Substitutions in a minibinder against a Commensalibacter Sel1 protein

The target was a Sel1 domain-containing protein from Commensalibacter.

Target sequence: MKLSKYILIVSFCVIFYAPNLFADDTNQLNLTELKQKAIQGDTTAQTTLGDLYKQGKGVPQDYAKYIEWYTKSNKKLGTSINIGLTKIYFKGKNLPQDYIDAAEKGDIKVQMLLGMLYSKGEDVPKDYTQAVKWYTKAADQGNKDAQVLLGIIYEDGEGIPQDYAKALEWYTKAADQDDKDAQILLGSMYRYGKGVPKDSSKALEWYRKVADQGYQEIQYMITVMPQE

Starting binder sequence: MREELIRRLKPRGYRLLRYIFRENGESSDEIRKLRAYRIFEAFVEDRPGLNKEEAYRIFEEVYREFQEEFVDRAFRRFVERD

The two are predicted to dock like this:
């Protein structure tokens, strides 16, 4: 049973990645090369390095560095911890003003970041009025995420008055841009009669449009859920 | 009956997350999670015996497991590229 020693070493290295476990200076060199590429602006290297810091594979776990590298790459951030560490980065001197200036000049990514920062409230006091302000600027520029998020915010009514009419308006704008999630959520508003009379036929029309676009996981949910 | 409903919901929540995260690749993880949760909630909203807080707890459990698998796959692909 010589295989068990080999499998144990390989499995341990793969799961908890540590370049030293291969006993090979090439692994040390690859991490150094990865860091150099990330510093030079290689977005794949930046997200890869961020993932290593998130899981603590080959480096000590460090969520701040995970967020820093993902932010530099302009790739999406995945958690409220990520937003929190972005706020910590903002506290580092005049960075908030530079971001506010960029958002006012129409930078959609910064507008979305500010909207998320205020809507979560984990790093600054929650302020849905500010969140709606920044999301609306991004949504007016056609950003589908902002349009969907505004729909969710107005449908939920947390921190601002619930307004199904505005939720419908924003979901419709995203759905008109072929946003499949917005089309499903519009269908659900008709299914439950939120801001419109309950209308199962209209709900089904929206759900079918998503299914016709090949959104098979939602097709299963639509078809099977009533049978549960 | 409640435990049976939860047992059926978890695999569907996982498949919803996998699809939304794949198909909304330009969106942040937080946005994709919010999209997925709102859709998950919409399909269970009228189910008896499942309140909003419990639906959220089920979704959060599935999301945490999904997030761990997603990061592991990205790391394996990086290792295999070299």
């Amino acid at each position: 049973m010589k295989l068990s020693k080999y499998i144990l070493i390989v499995s341990f290295c793969v799961i908890f990645y540590a370049p030293n476990l291969f006993a090979d200076d090439t692994n040390q060199l690859n991490l150094t090369e990865l860091k150099q590429k990330a510093i030079q602006g290689d977005t794949t290297a930046q997200t890869t390095l961020g993932d290593l810091y998130k899981q603590g594979k080959g480096v000590p776990q460090d969520y701040a560095k995970y967020i820093e590298w993902y932010t530099k790459s302009n790739k999406k951030l995945g958690t409220s911890i990520n937003i929190g560490l972005t706020k910590i980065y903002f506290k580092g001197k005049n960075l908030p003003q530079d971001y506010i200036d960029a958002a006012e000049k129409g930078d959609i990514k910064v507008q979305m970041l500010l909207g998320m920062l205020y809507s979560k409230g984990e790093d600054v006091p929650k302020d849905y009025t500010q969140a709606v302000k920044w999301y609306t600027k991004a949504a007016d520029q056609g950003n589908k995420d902002a349009q969907v998020l505004l729909g969710i915010i107005y449908e939920d009514g947390e921190g601002i008055p619930q307004d199904y009419a505005k939720a419908l308006e924003w979901y419709t704008k995203a759905a008109d841009q072929d946003d499949k999630d917005a089309q499903i959520l519009l269908g659900s508003m008709y299914r439950y009669g939120k801001g419109v009379p309950k209308d199962s036929s209209k709900a089904l029309e929206w759900y079918r449009k998503v299914a016709d676009q090949g959104y098979q996981e939602i097709q299963y949910m639509i078809t099977v859920m009533p049978q549960e | 009956m409640r435990e049976e409903l939860i047992r059926r919901l978890k695999p569907r929540g996982y498949r919803l997350l996998r699809y939304i995260f794949r198909e909304n690749g330009e969106s942040s993880d937080e946005i994709r999670k919010l999209r997925a949760y709102r859709i998950f909630e919409a399909f269970v909203e009228d189910r008896p015996g499942l309140n909003k807080e419990e639906a959220y707890r089920i979704f959060e459990e599935v999301y945490r497991e999904f997030q761990e698998e997603f990061v592991d796959r990205a790391f394996r692909r990086f290792v295999e590229r070299d």

Every structure here, and every gain, loss or tie, was estimated by computation rather than measured.

1. The first variant, E30I in the binder's second helix, ranked far lower than the starting design. Binder E30 had rested against target K120 and formed a salt bridge with it, whereas the variant could not be placed reliably on the target. Isoleucine has no charge to offer a lysine, so losing that pairing was a plausible cause.

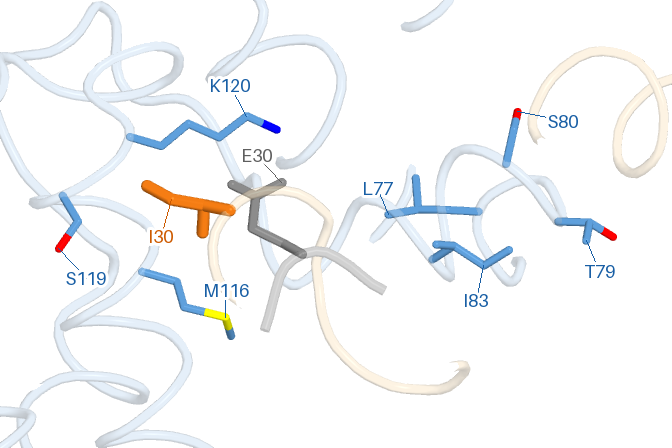
E30I is shown with the old side chain in gray, the new one in orange, and target residues including M116, S119 and K120 in blue. In every panel, a dashed line is a polar contact in that particular model; a bond that most other predictions lack is treated as absent in the text.

2. Combining R35Q in helix 2 with V71W and R76L in helix 3 underperformed badly in silico and left the binding mode uncertain. Binder R35 had formed salt bridges to target D145, D179 and D181 while lying against V148, and the other two positions had no consistent contact. Removing a positive charge from that acidic cluster was the obvious suspect, though it was not isolated here.

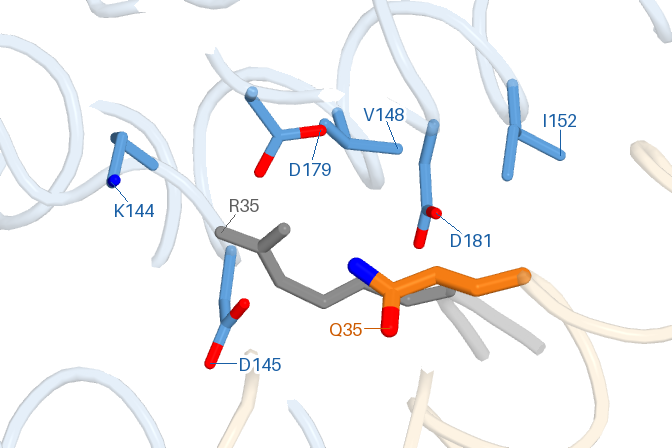
R35Q is shown with target residues including D145, V148, D179 and D181.

3. R32W, in helix 2, was predicted to diminish binding sharply. The arginine had made no lasting contact with the target, and the tryptophan variant gave no dependable complex, so the contacts did not explain the drop.

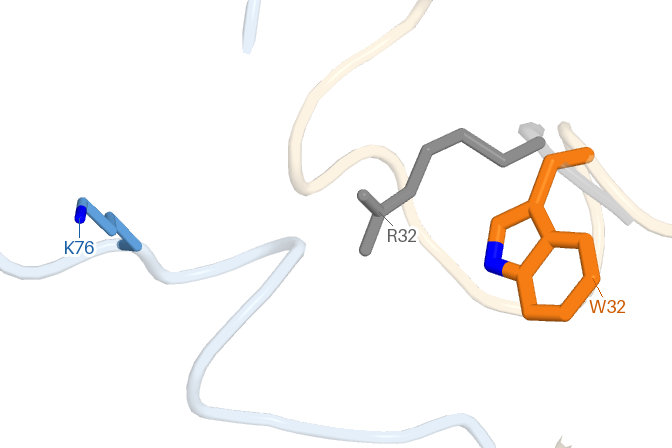
R32W is shown with target K76.

4. With D82H at the binder's C-terminus, the modelled interaction got much weaker. The aspartate had no regular partner on the target, yet the variant had no convincing placement. The cause was unclear.

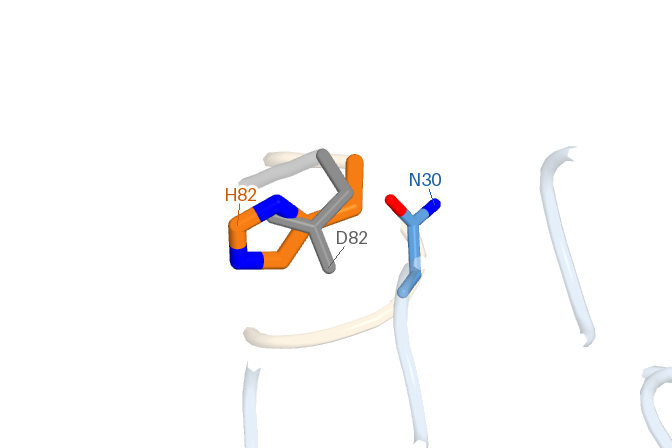
D82H is overlaid on the earlier design's pose, with target N30.

5. F43Y, in helix 2, ranked lower than the running best, still the starting design. Binder F43 had nestled against target I218 and M221. With tyrosine, the binder moved and this position retained only M221. The added hydroxyl may have been a poor fit among those nonpolar side chains.

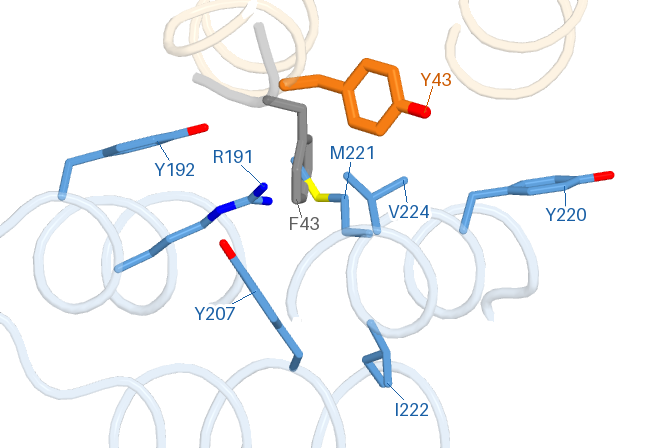
F43Y is shown with target residues including Y192, Y207 and M221.

6. The loop substitution E26Y underperformed by a wide margin in silico. Binder E26 had only grazed target K76, and no trustworthy arrangement emerged with tyrosine. A loose attraction between glutamate and lysine might have mattered, but so faint a contact was thin evidence for so large a loss.

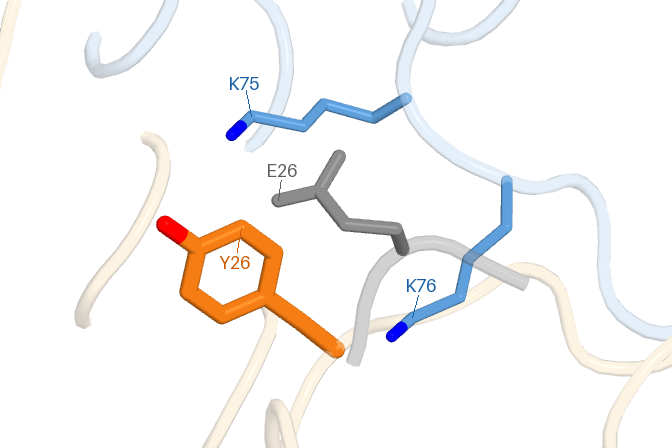
E26Y is overlaid on the earlier design's pose, with target K75 and K76.

7. R35E made the modelled interaction far weaker. It put a negative charge where the binder's arginine had paired with target D145, D179 and D181, and the complex became uncertain. Attraction had probably turned into repulsion, and this time no other substitution could share the blame.

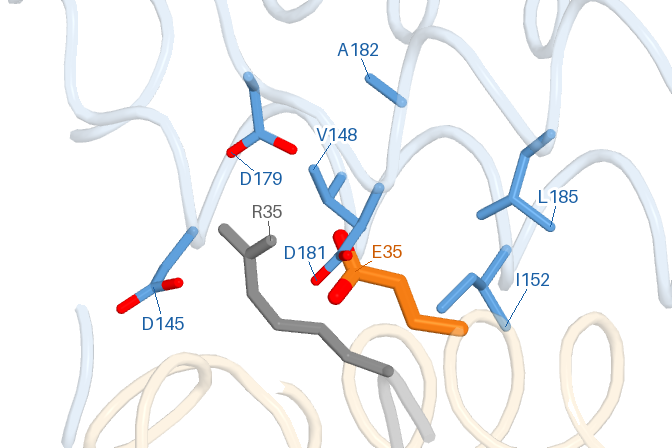
R35E is overlaid on the earlier design's pose, with target residues including D145, D179 and D181.

8. R35K ranked about level with the running best and was not carried forward. Although the binder shifted, lysine preserved the salt bridges to target D145, D179 and D181 and the contact with V148. Set beside R35E, this suggested that positive charge mattered more here than arginine's particular shape.

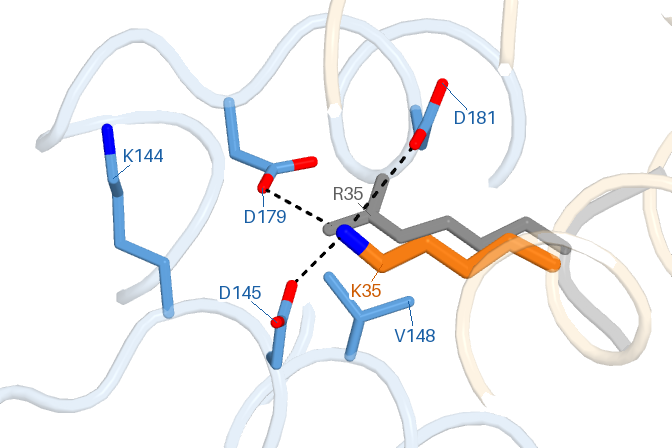
R35K is shown with target K144, D145, V148, D179 and D181.

9. S27R, in the loop before helix 2, was predicted to diminish binding greatly. Binder S27 had hydrogen-bonded to target D145, and the variant had no well-defined position on the target. Arginine can pair with aspartate in principle, but it was perhaps too long for a spot that suited serine.

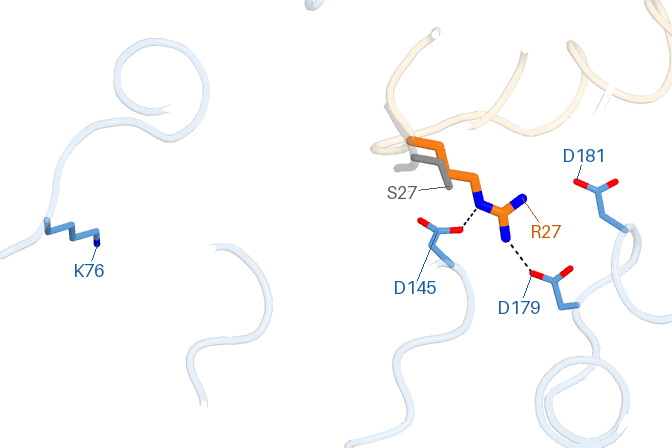
S27R is shown with target K76, D145, D179 and D181.

10. A variant carrying S27G, R35Y and F43I ranked far lower and yielded no credible complex. It removed the hydroxyl that bonded to target D145, the charge facing the target's acidic cluster, and the ring against target I218 and M221. Any of these losses could have contributed.

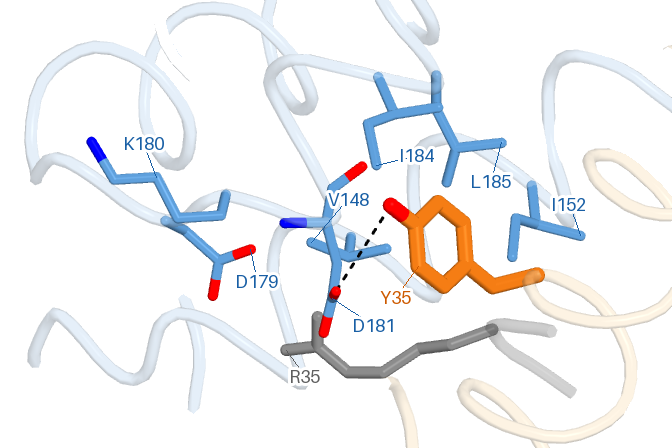
R35Y is shown with target residues including V148, D179, D181 and L185.

11. L16F and I20E in helix 1, together with I31V in helix 2, underperformed in silico. Binder L16 had only skimmed target I218, and F16 now leaned on target Y215. However, E20 turned a marginal contact with target D181 into a meeting of negative charges, and the shorter V31 kept target D145 but lost M116 and L149. The binder also moved, breaking the hydrogen bond from its A42 backbone to target Y192. These costs seemingly outweighed the new aromatic contact.

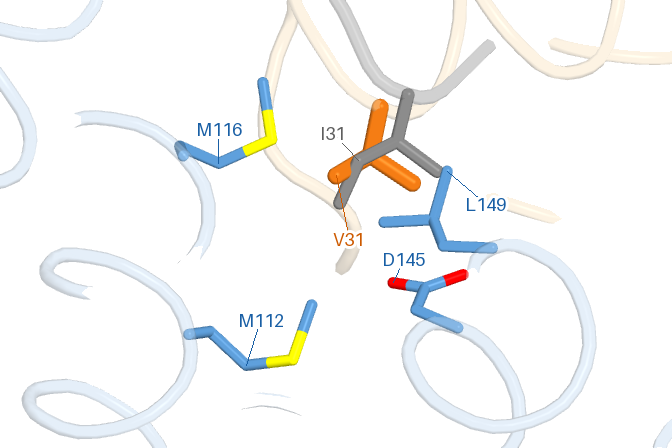
I31V is shown with target M112, M116, D145 and L149.

12. The modelled interaction weakened drastically with R12G, I31K and L34W, and the binder's placement became unreliable. Binder R12 had touched target V224, I31 had met target M116, D145 and L149, and L34 had shared L149. A charge or a bulky ring on that largely nonpolar patch could have been disruptive, as could glycine in helix 1.

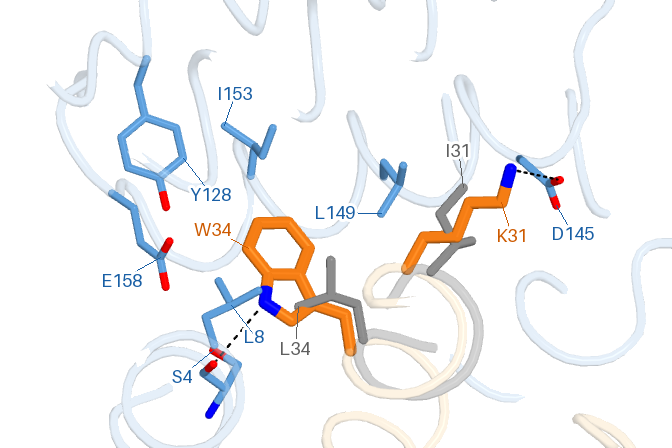
I31K and L34W are shown with target residues including D145, L149 and I153.

13. R12L, in helix 1, outperformed the starting design in silico and became the running best. Arginine had lain against target V224, while leucine settled against target Y220 and M221 as the binder repositioned. An aromatic ring and a methionine offer a greasy surface, which probably suited a nonpolar side chain better than a charged one.

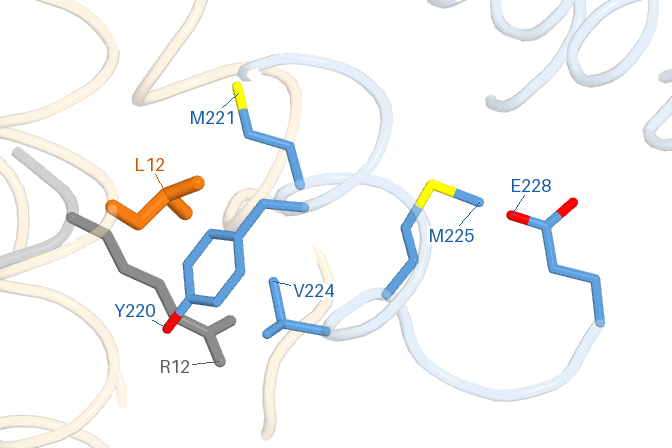
R12L is shown with target residues including Y220, M221 and V224.

14. L12I left the ranking essentially unchanged, so leucine stayed. Isoleucine held on to target M221 but not Y220. Elsewhere, binder Y19 gained target I218 and binder E23 gained target Y215, while binder F43 lost I218 and binder R47 lost a hydrogen bond to the target's V224 backbone. The gains and losses may have roughly cancelled.

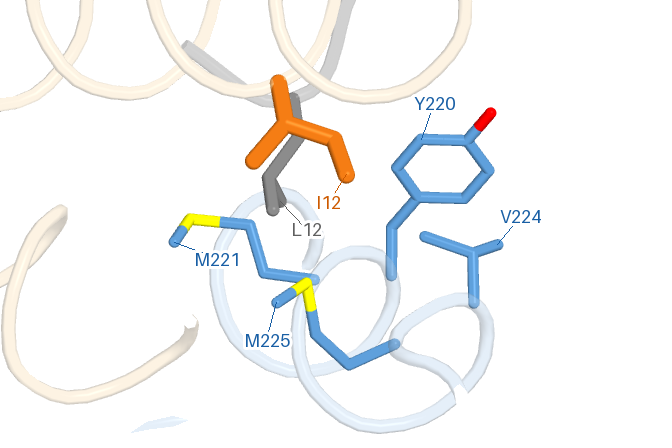
L12I is shown with target Y220, M221, V224 and M225.

15. Together, P11E, R47V and F75E were predicted to boost binding, and all were carried forward. Binder loop residue R47 had touched target V224 and bonded to its backbone, but valine made no persistent contact. Nor did positions 11 and 75, before or after. As the binder shifted, its Y19 gained target I218, while its L12, N24 and F43 lost their respective contacts with target Y220, D181 and I218. These changes did not explain the improvement. Replacing proline may have steadied helix 1, but no substitution was tested separately.

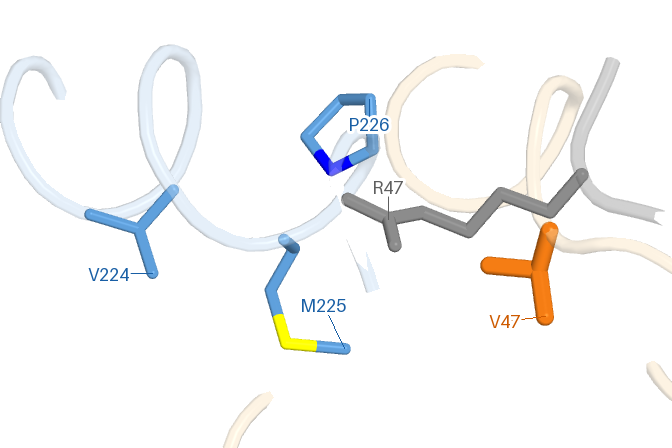
R47V is shown with target V224, M225 and P226.

16. R8V, L12I and R35H ranked lower than the new running best. Binder position 8 lost a faint touch on target V224, while I12 reached both V224 and M221. Binder H35 still lay against target D145 and V148 and hydrogen-bonded to D181, but the salt bridges were gone. The binder moved, and its E30 no longer rested on target K120. Since L12I had been neutral earlier, the mostly uncharged histidine was the likeliest culprit, though unproven.

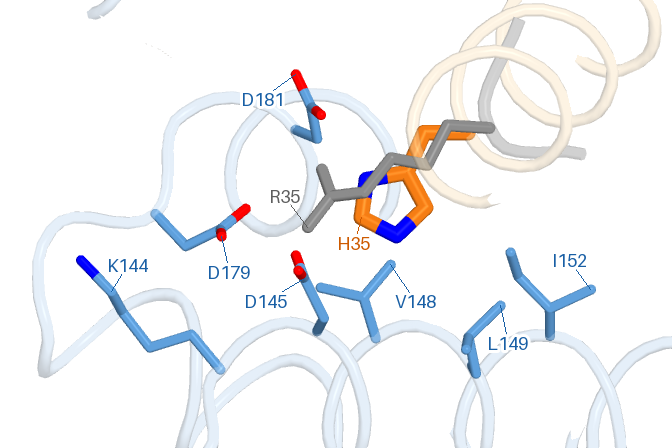
R35H is shown with target residues including D145, V148, D179 and D181.

17. With R15G and I20L in helix 1 and R81A near the C-terminus, the modelled interaction got weaker. Binder R15 had lain along target E217, which glycine hardly reached. Position 20 still only brushed target D181, and position 81 remained without a partner. In the shifted complex, binder Y19 also lost E217, although binder R35 fitted more closely against D181. Glycine may have cost both contact surface and helix stability, but its effect was not isolated.

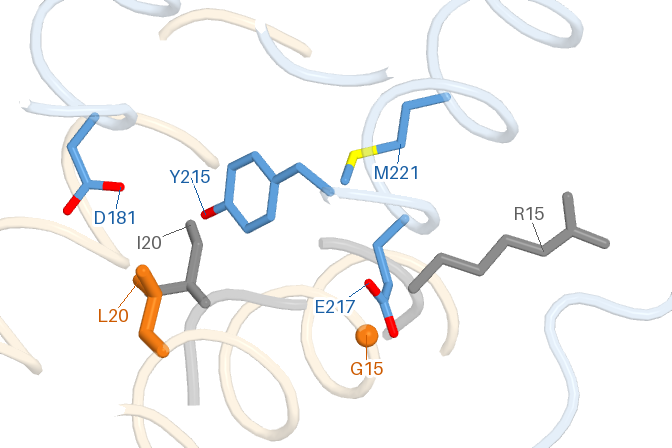
R15G and I20L are shown with target D181, Y215, E217 and M221.

18. L34I, in helix 2, ranked higher and was kept. Both leucine and isoleucine sat against target L149, so no new partner accounted for the gain. The different branching may simply have fitted that nonpolar surface better.

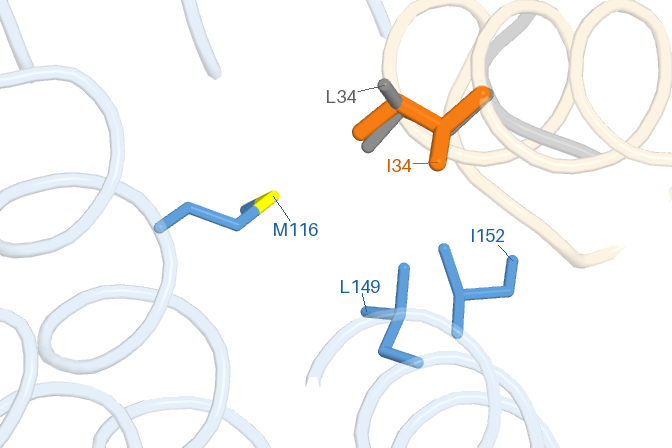
L34I is shown with target M116, L149 and I152.

That variant was the best overall, carrying P11E, R12L, L34I, R47V and F75E. It ranked far higher than the starting design, and its interface was predicted with confidence.

Final binder sequence: MREELIRRLKELGYRLLRYIFRENGESSDEIRKIRAYRIFEAFVEDVPGLNKEEAYRIFEEVYREFQEEFVDRAERRFVERD

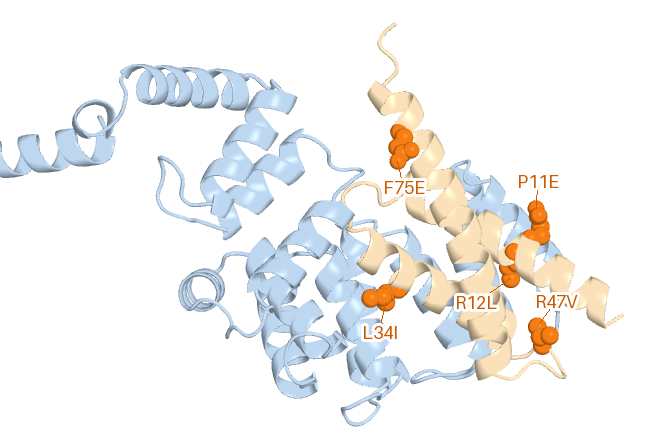
The final complex is shown with the target in pale blue, the binder in pale orange, and side chains that differ from the start as orange spheres.

Against this target, the predictions favored a second helix that combined matched charges with nonpolar contacts. Binder position 35 did best with arginine or lysine facing target D145, D179 and D181, position 30 with glutamate for target K120, and loop position 27 with a small hydrogen-bonding serine for target D145. Isoleucines at 31 and 34 suited the patch around target L149, and phenylalanine was preferred to tyrosine at 43, where it finally met target I184, Y207, M221 and M225. The final model also paired binder R38 with target E155, binder I39 with target I184 and L185, the binder's A42 backbone with target Y192, and binder E45 and D46 with target K194 and R191, although those positions were never varied.

On helix 1, the predictions favored leucine or isoleucine at position 12 against target M221. In the final model, binder E11 and R15 lay against target Y220, binder R15 and R22 engaged target E217, and binder Y19 hydrogen-bonded to target D181 while touching I184, Y215, E217 and I218.

The predictions argued against reversing the charge at binder position 35, making 30 nonpolar or putting a long side chain at 27. Less certainly, since these came in combinations, they disfavored neutral residues at 35, an acid at 20, valine or lysine at 31, tryptophan at 34 and glycine in helix 1. Even positions with little or no contact were not automatically free to change, as E26Y, R32W and D82H each brought a large predicted loss.